The surface that the binder covered ran from an exposed strand across neighbouring helices, with hydrophobic side chains lying among polar and charged ones. It belonged to a RelE/ParE family toxin from a type II toxin-antitoxin system of Actinomycetota. All structures and outcomes here were computed predictions, untested by experiment.

Target sequence: MTGDGDPYLLAITPTARRQLTDHLPEAVAAAAHEFITGPLPDNPHRVGKRLRPPLEDRHSARRGTYRVVYRIDDETRTVTVLDIAHRRDAYRTRGWS

Starting design, a 63-residue minibinder: PPSPDEERRRDEEQARRDAAELLAALRRGASPEERARLFLRILRLLPERGEPLINRAYREARQ

The binder's second helix laid Ala36, Phe39, Leu40 and Leu43 against the target's helices, while its third presented Glu51 and Asn55 to the strand. Each mutant was a single swap in the baseline, the best design up to that point, and was judged against it.

Modeling suggested that, with serine in place of Asn55, the binder lost affinity. The asparagine had rested against target Leu9 and Leu10 and hydrogen-bonded to the Leu10 backbone. The mutant could not be placed reliably, perhaps because serine was too short to reach the strand.

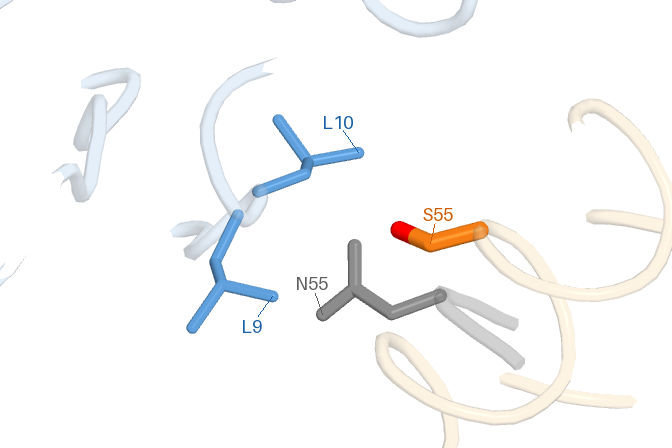
Serine (orange) in place of Asn55 (gray), with target Leu9 and Leu10 in blue. Dashes in these pictures mark polar contacts in a single prediction; the text counts only contacts that most of the models share.

The bottom line on valine in place of Glu51 was improved predicted binding, and this mutant became the baseline. Glutamate had touched target Ala11 and Ile12, hydrogen-bonded to the Ile12 backbone and formed a salt bridge with Arg17. Valine simply leaned on Ile12, while binder Pro47 settled against target Arg17. A compact hydrophobic group may have been worth more here than polar bonds that required stripping water from a carboxylate.

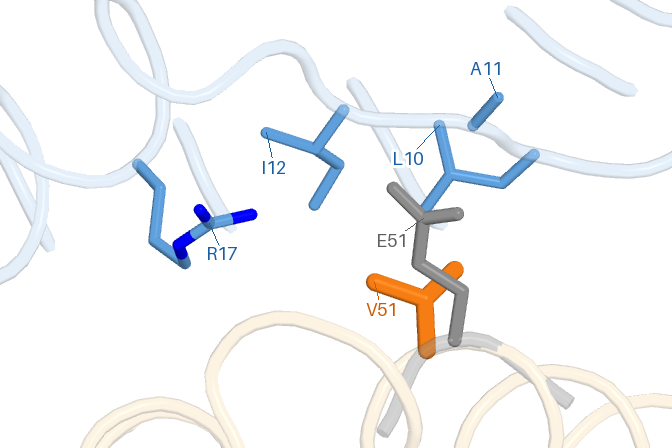
Valine in place of Glu51, with target Leu10, Ala11, Ile12 and Arg17.

Consider tyrosine in place of Asn55, which was predicted to worsen binding greatly. The ring reached target Pro41, and a hydrogen bond to the backbone of target Tyr8 replaced the one to Leu10. Binder Phe39 and Arg62 lost touch with target Ile12 and Pro7, respectively, suggesting that the extra bulk disturbed the wider fit.

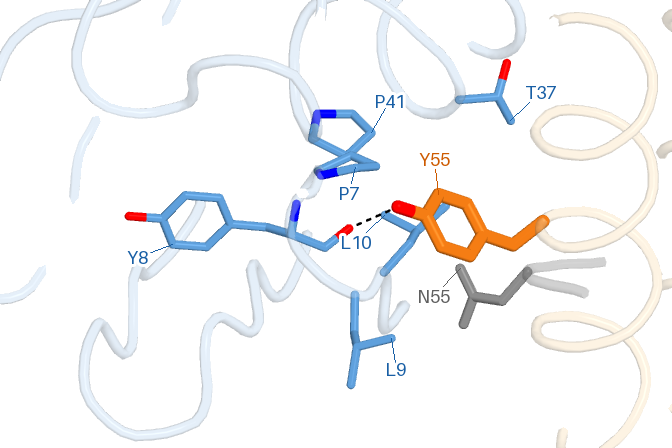
Tyrosine in place of Asn55, with target Tyr8, Leu9, Leu10 and Pro41.

When glutamate went in place of Asn55, predicted affinity fell sharply. It still touched target Leu9 and hydrogen-bonded to the Leu10 backbone, but no longer packed against Leu10, and binder Phe39 and Arg62 suffered the same losses as with tyrosine. A backbone hydrogen bond alone was apparently not enough.

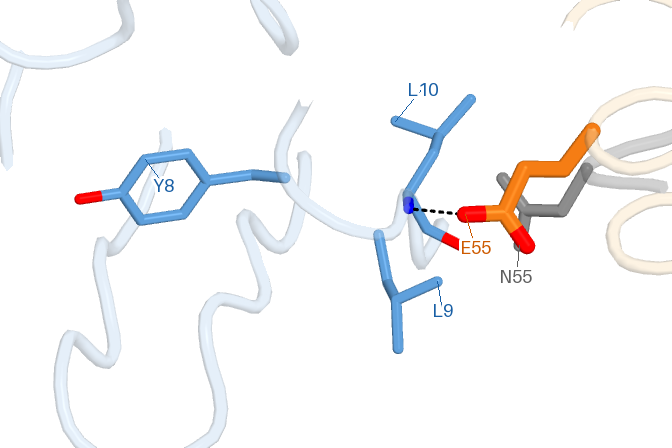
Glutamate in place of Asn55, with target Tyr8, Leu9 and Leu10.

Modeling suggested that tryptophan in place of Asn55 cost much of the affinity. The indole kept target Leu9 and Leu10 and spread onto Pro7, Thr37 and Pro41, but the backbone hydrogen bond was gone. Covering more surface seemed no substitute for a small, well-placed amide.

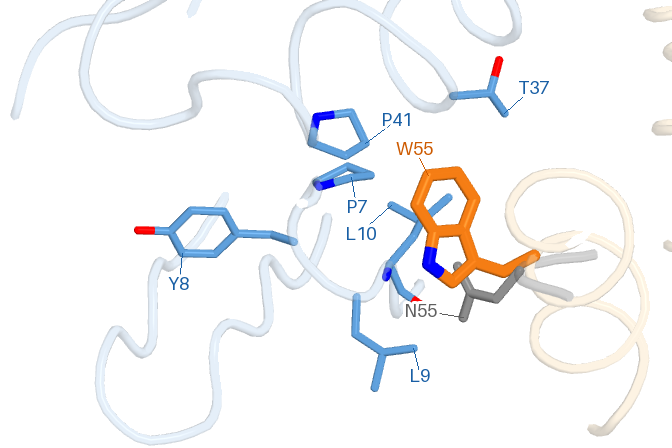
Tryptophan in place of Asn55, with target Pro7, Leu9, Leu10, Thr37 and Pro41.

For tryptophan in place of Phe39, the bottom line was far poorer predicted binding. Phenylalanine had sat among target Ile12, Leu20, His33 and Thr37. No trustworthy arrangement emerged for the mutant, so crowding by the larger ring was only a plausible explanation.

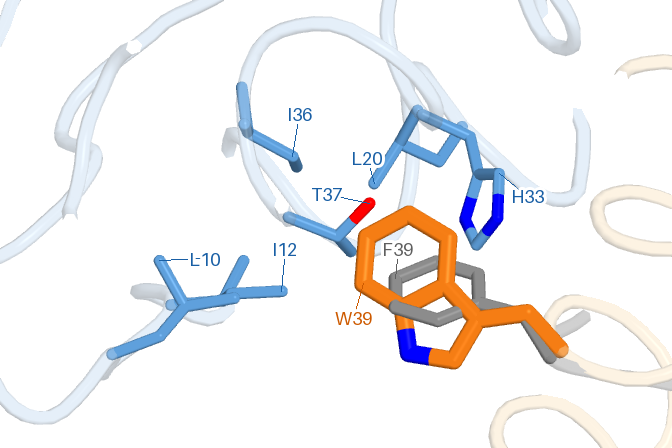
Tryptophan in place of Phe39, with target Ile12, Leu20, His33 and Thr37.

Take isoleucine in place of Pro47, which made modelled binding much worse. This loop proline had lain against target Arg17 and hydrogen-bonded to it through its own backbone, whereas the mutant found no convincing position. Proline restricts the backbone, and may have held the turn between the binder's helices in shape.

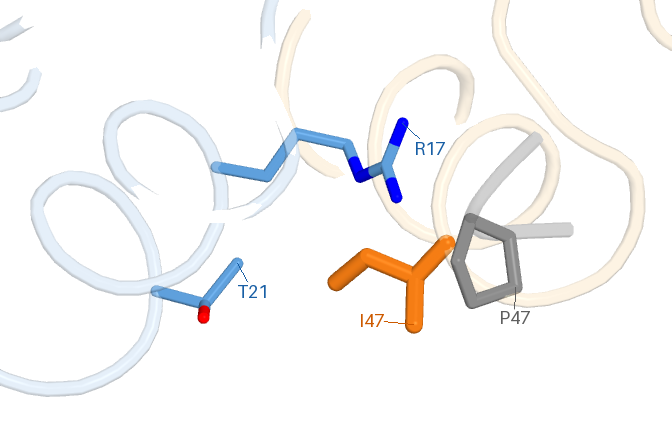
Isoleucine in place of Pro47, with target Arg17 and Thr21.

When tyrosine was put in place of Phe39, predicted affinity dropped steeply, and the bound geometry became uncertain. The only addition was a hydroxyl, which may have found neither room nor a polar partner near target Ile12 and Leu20.

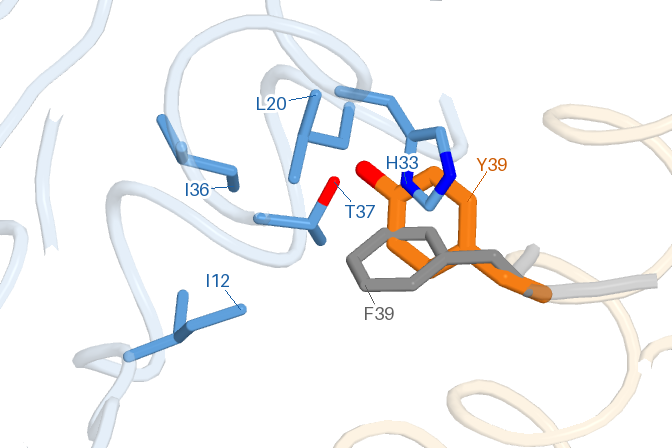
Tyrosine in place of Phe39, with target Ile12, Leu20, His33, Ile36 and Thr37.

Modeling suggested that, with alanine in place of Leu46, the binder gained affinity, and this swap joined Val51 in the baseline. Neither side chain at this loop position touched the target consistently. Elsewhere, binder Phe39 picked up target Ile36, and binder Leu43 took over from Leu40 in touching target Thr21. The smaller residue may have let the second helix settle differently, though no direct contact explained the gain.

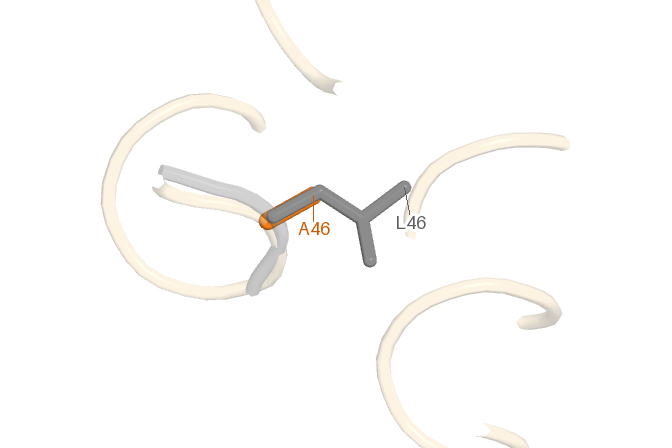
Alanine in place of Leu46, with no target residue near enough to be drawn.

The bottom line on histidine in place of Phe39 was much weaker predicted binding. The phenyl ring had by now nestled against target Leu20, His33, Ile36 and Thr37, and the mutant gave no dependable complex. A smaller, polar ring was probably a poor match for this largely hydrophobic patch.

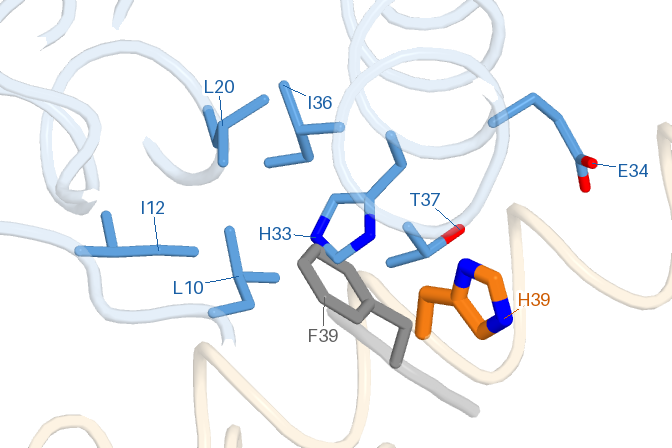
Histidine in place of Phe39, with target Leu20, His33, Ile36 and Thr37.

Consider tyrosine in place of Val51, which was predicted to weaken binding severely. It lay on target Leu10 and Ala11 instead of Ile12. Binder Leu43 also left target Thr21, and binder Tyr58 lost a hydrogen bond to target Thr37. The ring was presumably too large for the space that valine filled.

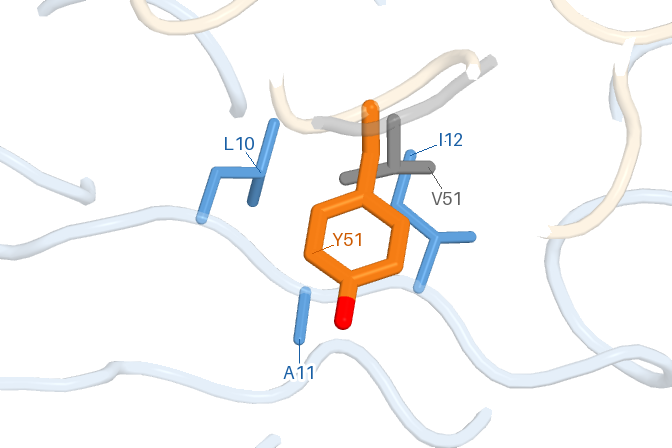
Tyrosine in place of Val51, with target Leu10, Ala11 and Ile12.

When glutamate in place of Asn55 was tried again, now alongside Ala46, computed affinity again fell a long way. This time it kept the packing against target Leu9 and Leu10 but lost the backbone hydrogen bond. Contacts from binder Phe39, Leu43 and Tyr58 to target Ile36, Ile12 and Thr37, respectively, suffered too. Longer than asparagine, charged and unable to donate a hydrogen bond, glutamate seemed ill suited to the strand in either background.

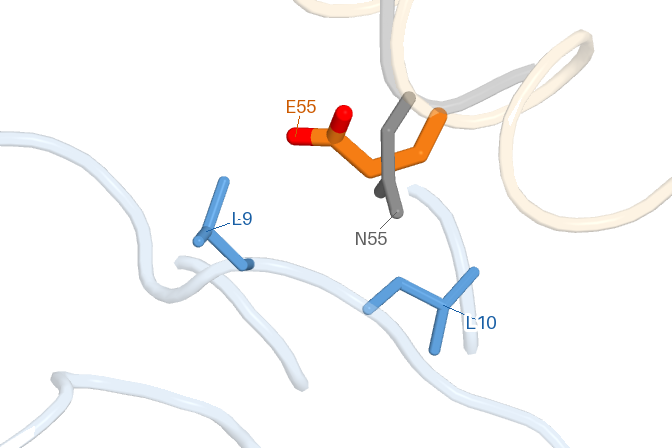
Glutamate in place of Asn55, with target Leu9 and Leu10.

Modeling suggested that threonine in place of Tyr58 lowered affinity. Tyrosine had hydrogen-bonded to target His33 and Thr37 and rested against the latter, while threonine only grazed Thr37. It retained a hydroxyl but apparently lacked the reach to use it.

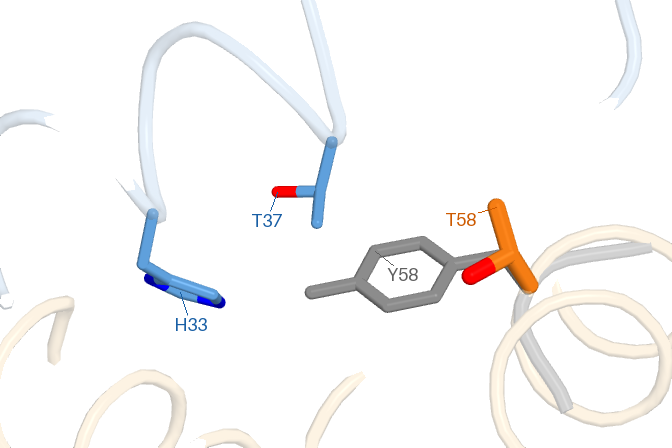
Threonine in place of Tyr58, with target His33 and Thr37.

For tyrosine in place of Phe39, repeated on the Ala46 baseline, the upshot was again far poorer predicted binding. The mutant could not be positioned with any certainty, so the shifted contacts around the ring had seemingly made a hydroxyl no more welcome.

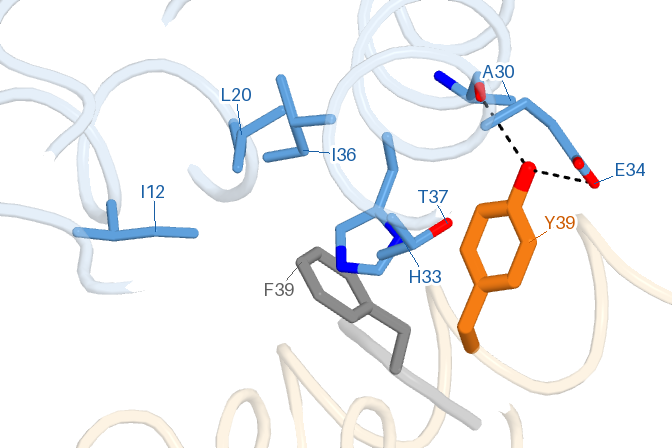
Tyrosine in place of Phe39, with target Leu20, His33, Ile36 and Thr37.

Take arginine in place of Val51, which greatly worsened modelled binding. Valine had sat against target Ile12, and the mutant yielded no reliable bound structure. A long, positive side chain would probably have been awkward there, particularly with target Arg17 nearby.

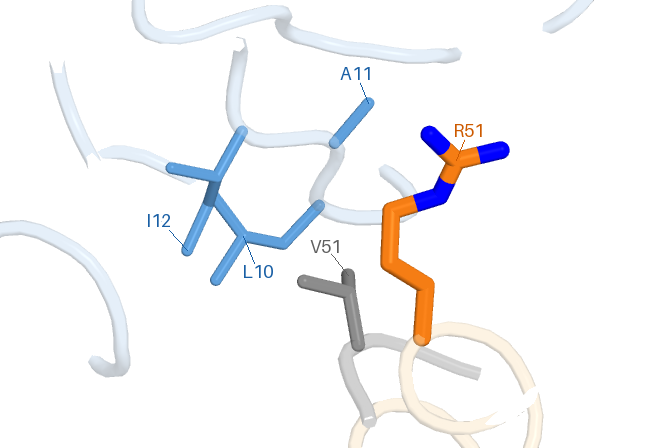
Arginine in place of Val51, with target Leu10, Ala11 and Ile12.

When arginine went in place of Pro32, predicted affinity rose, and the swap was carried into the baseline. Proline, early in the second helix, had only touched target Glu34. Arginine kept that contact, added a salt bridge to it and reached target Ala31. The charge pairing probably outweighed the losses elsewhere: binder Phe39 parted from target Leu20, and binder Tyr58 gave up its hydrogen bond to target His33.

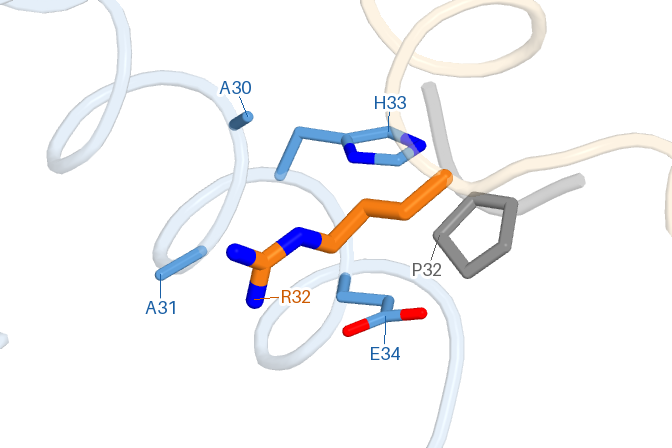
Arginine in place of Pro32, with target Ala30, Ala31, His33 and Glu34.

Modeling suggested that, with phenylalanine in place of Leu43, the binder lost a great deal of affinity. The ring kept target Ile12 and Arg17 but lost Thr21. Although binder Tyr58 regained its bond to target His33, binder Arg44 lost its hydrogen bond to the target's Thr21 backbone, and binder Val51 came off target Ile12. The rigid ring may have pushed its neighbours out of position.

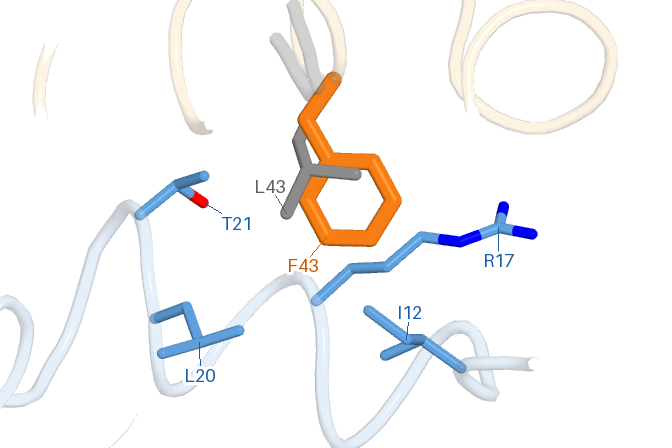
Phenylalanine in place of Leu43, with target Ile12, Arg17, Leu20 and Thr21.

The best design overall carried arginine in place of Pro32, alanine in place of Leu46 and valine in place of Glu51. It was predicted to bind far better than the starting design, and its interface was modelled with confidence.

Final design: PPSPDEERRRDEEQARRDAAELLAALRRGASREERARLFLRILRLAPERGVPLINRAYREARQ

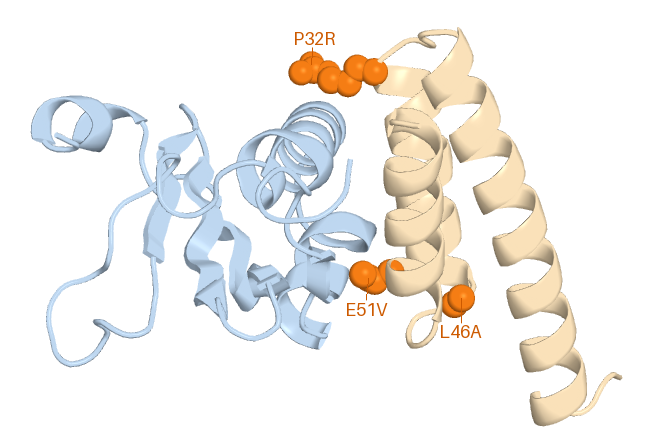
The final complex, with the target pale blue, the binder pale orange and the changed side chains of binder Arg32, Ala46 and Val51 as orange spheres.

The predictions favored a closely fitted hydrophobic centre on the binder: phenylalanine at 39 against target His33, Ile36 and Thr37, leucine at 43 against target Ile12, Arg17 and Thr21, and a compact valine at 51 against target Leu10 and Ile12. Around it they favored the neutral amide of Asn55 for the target's Leu10 backbone, the reach of Tyr58 for target Thr37, and a positive Arg32 for target Glu34. In the binder's loop they preferred a small residue at 46 and proline at 47. Binder Arg35, Ala36, Leu40, Arg44 and Arg62 also lined the interface but were never varied.

The changes to avoid, by these predictions, were larger aromatic rings at binder positions 39, 43, 51 and 55, polar rings at 39, charge at 51, an acid at 55, and shortened side chains at 55 or 58. At these positions, the size and chemistry of a side chain seemed to matter more than how much of the target it touched.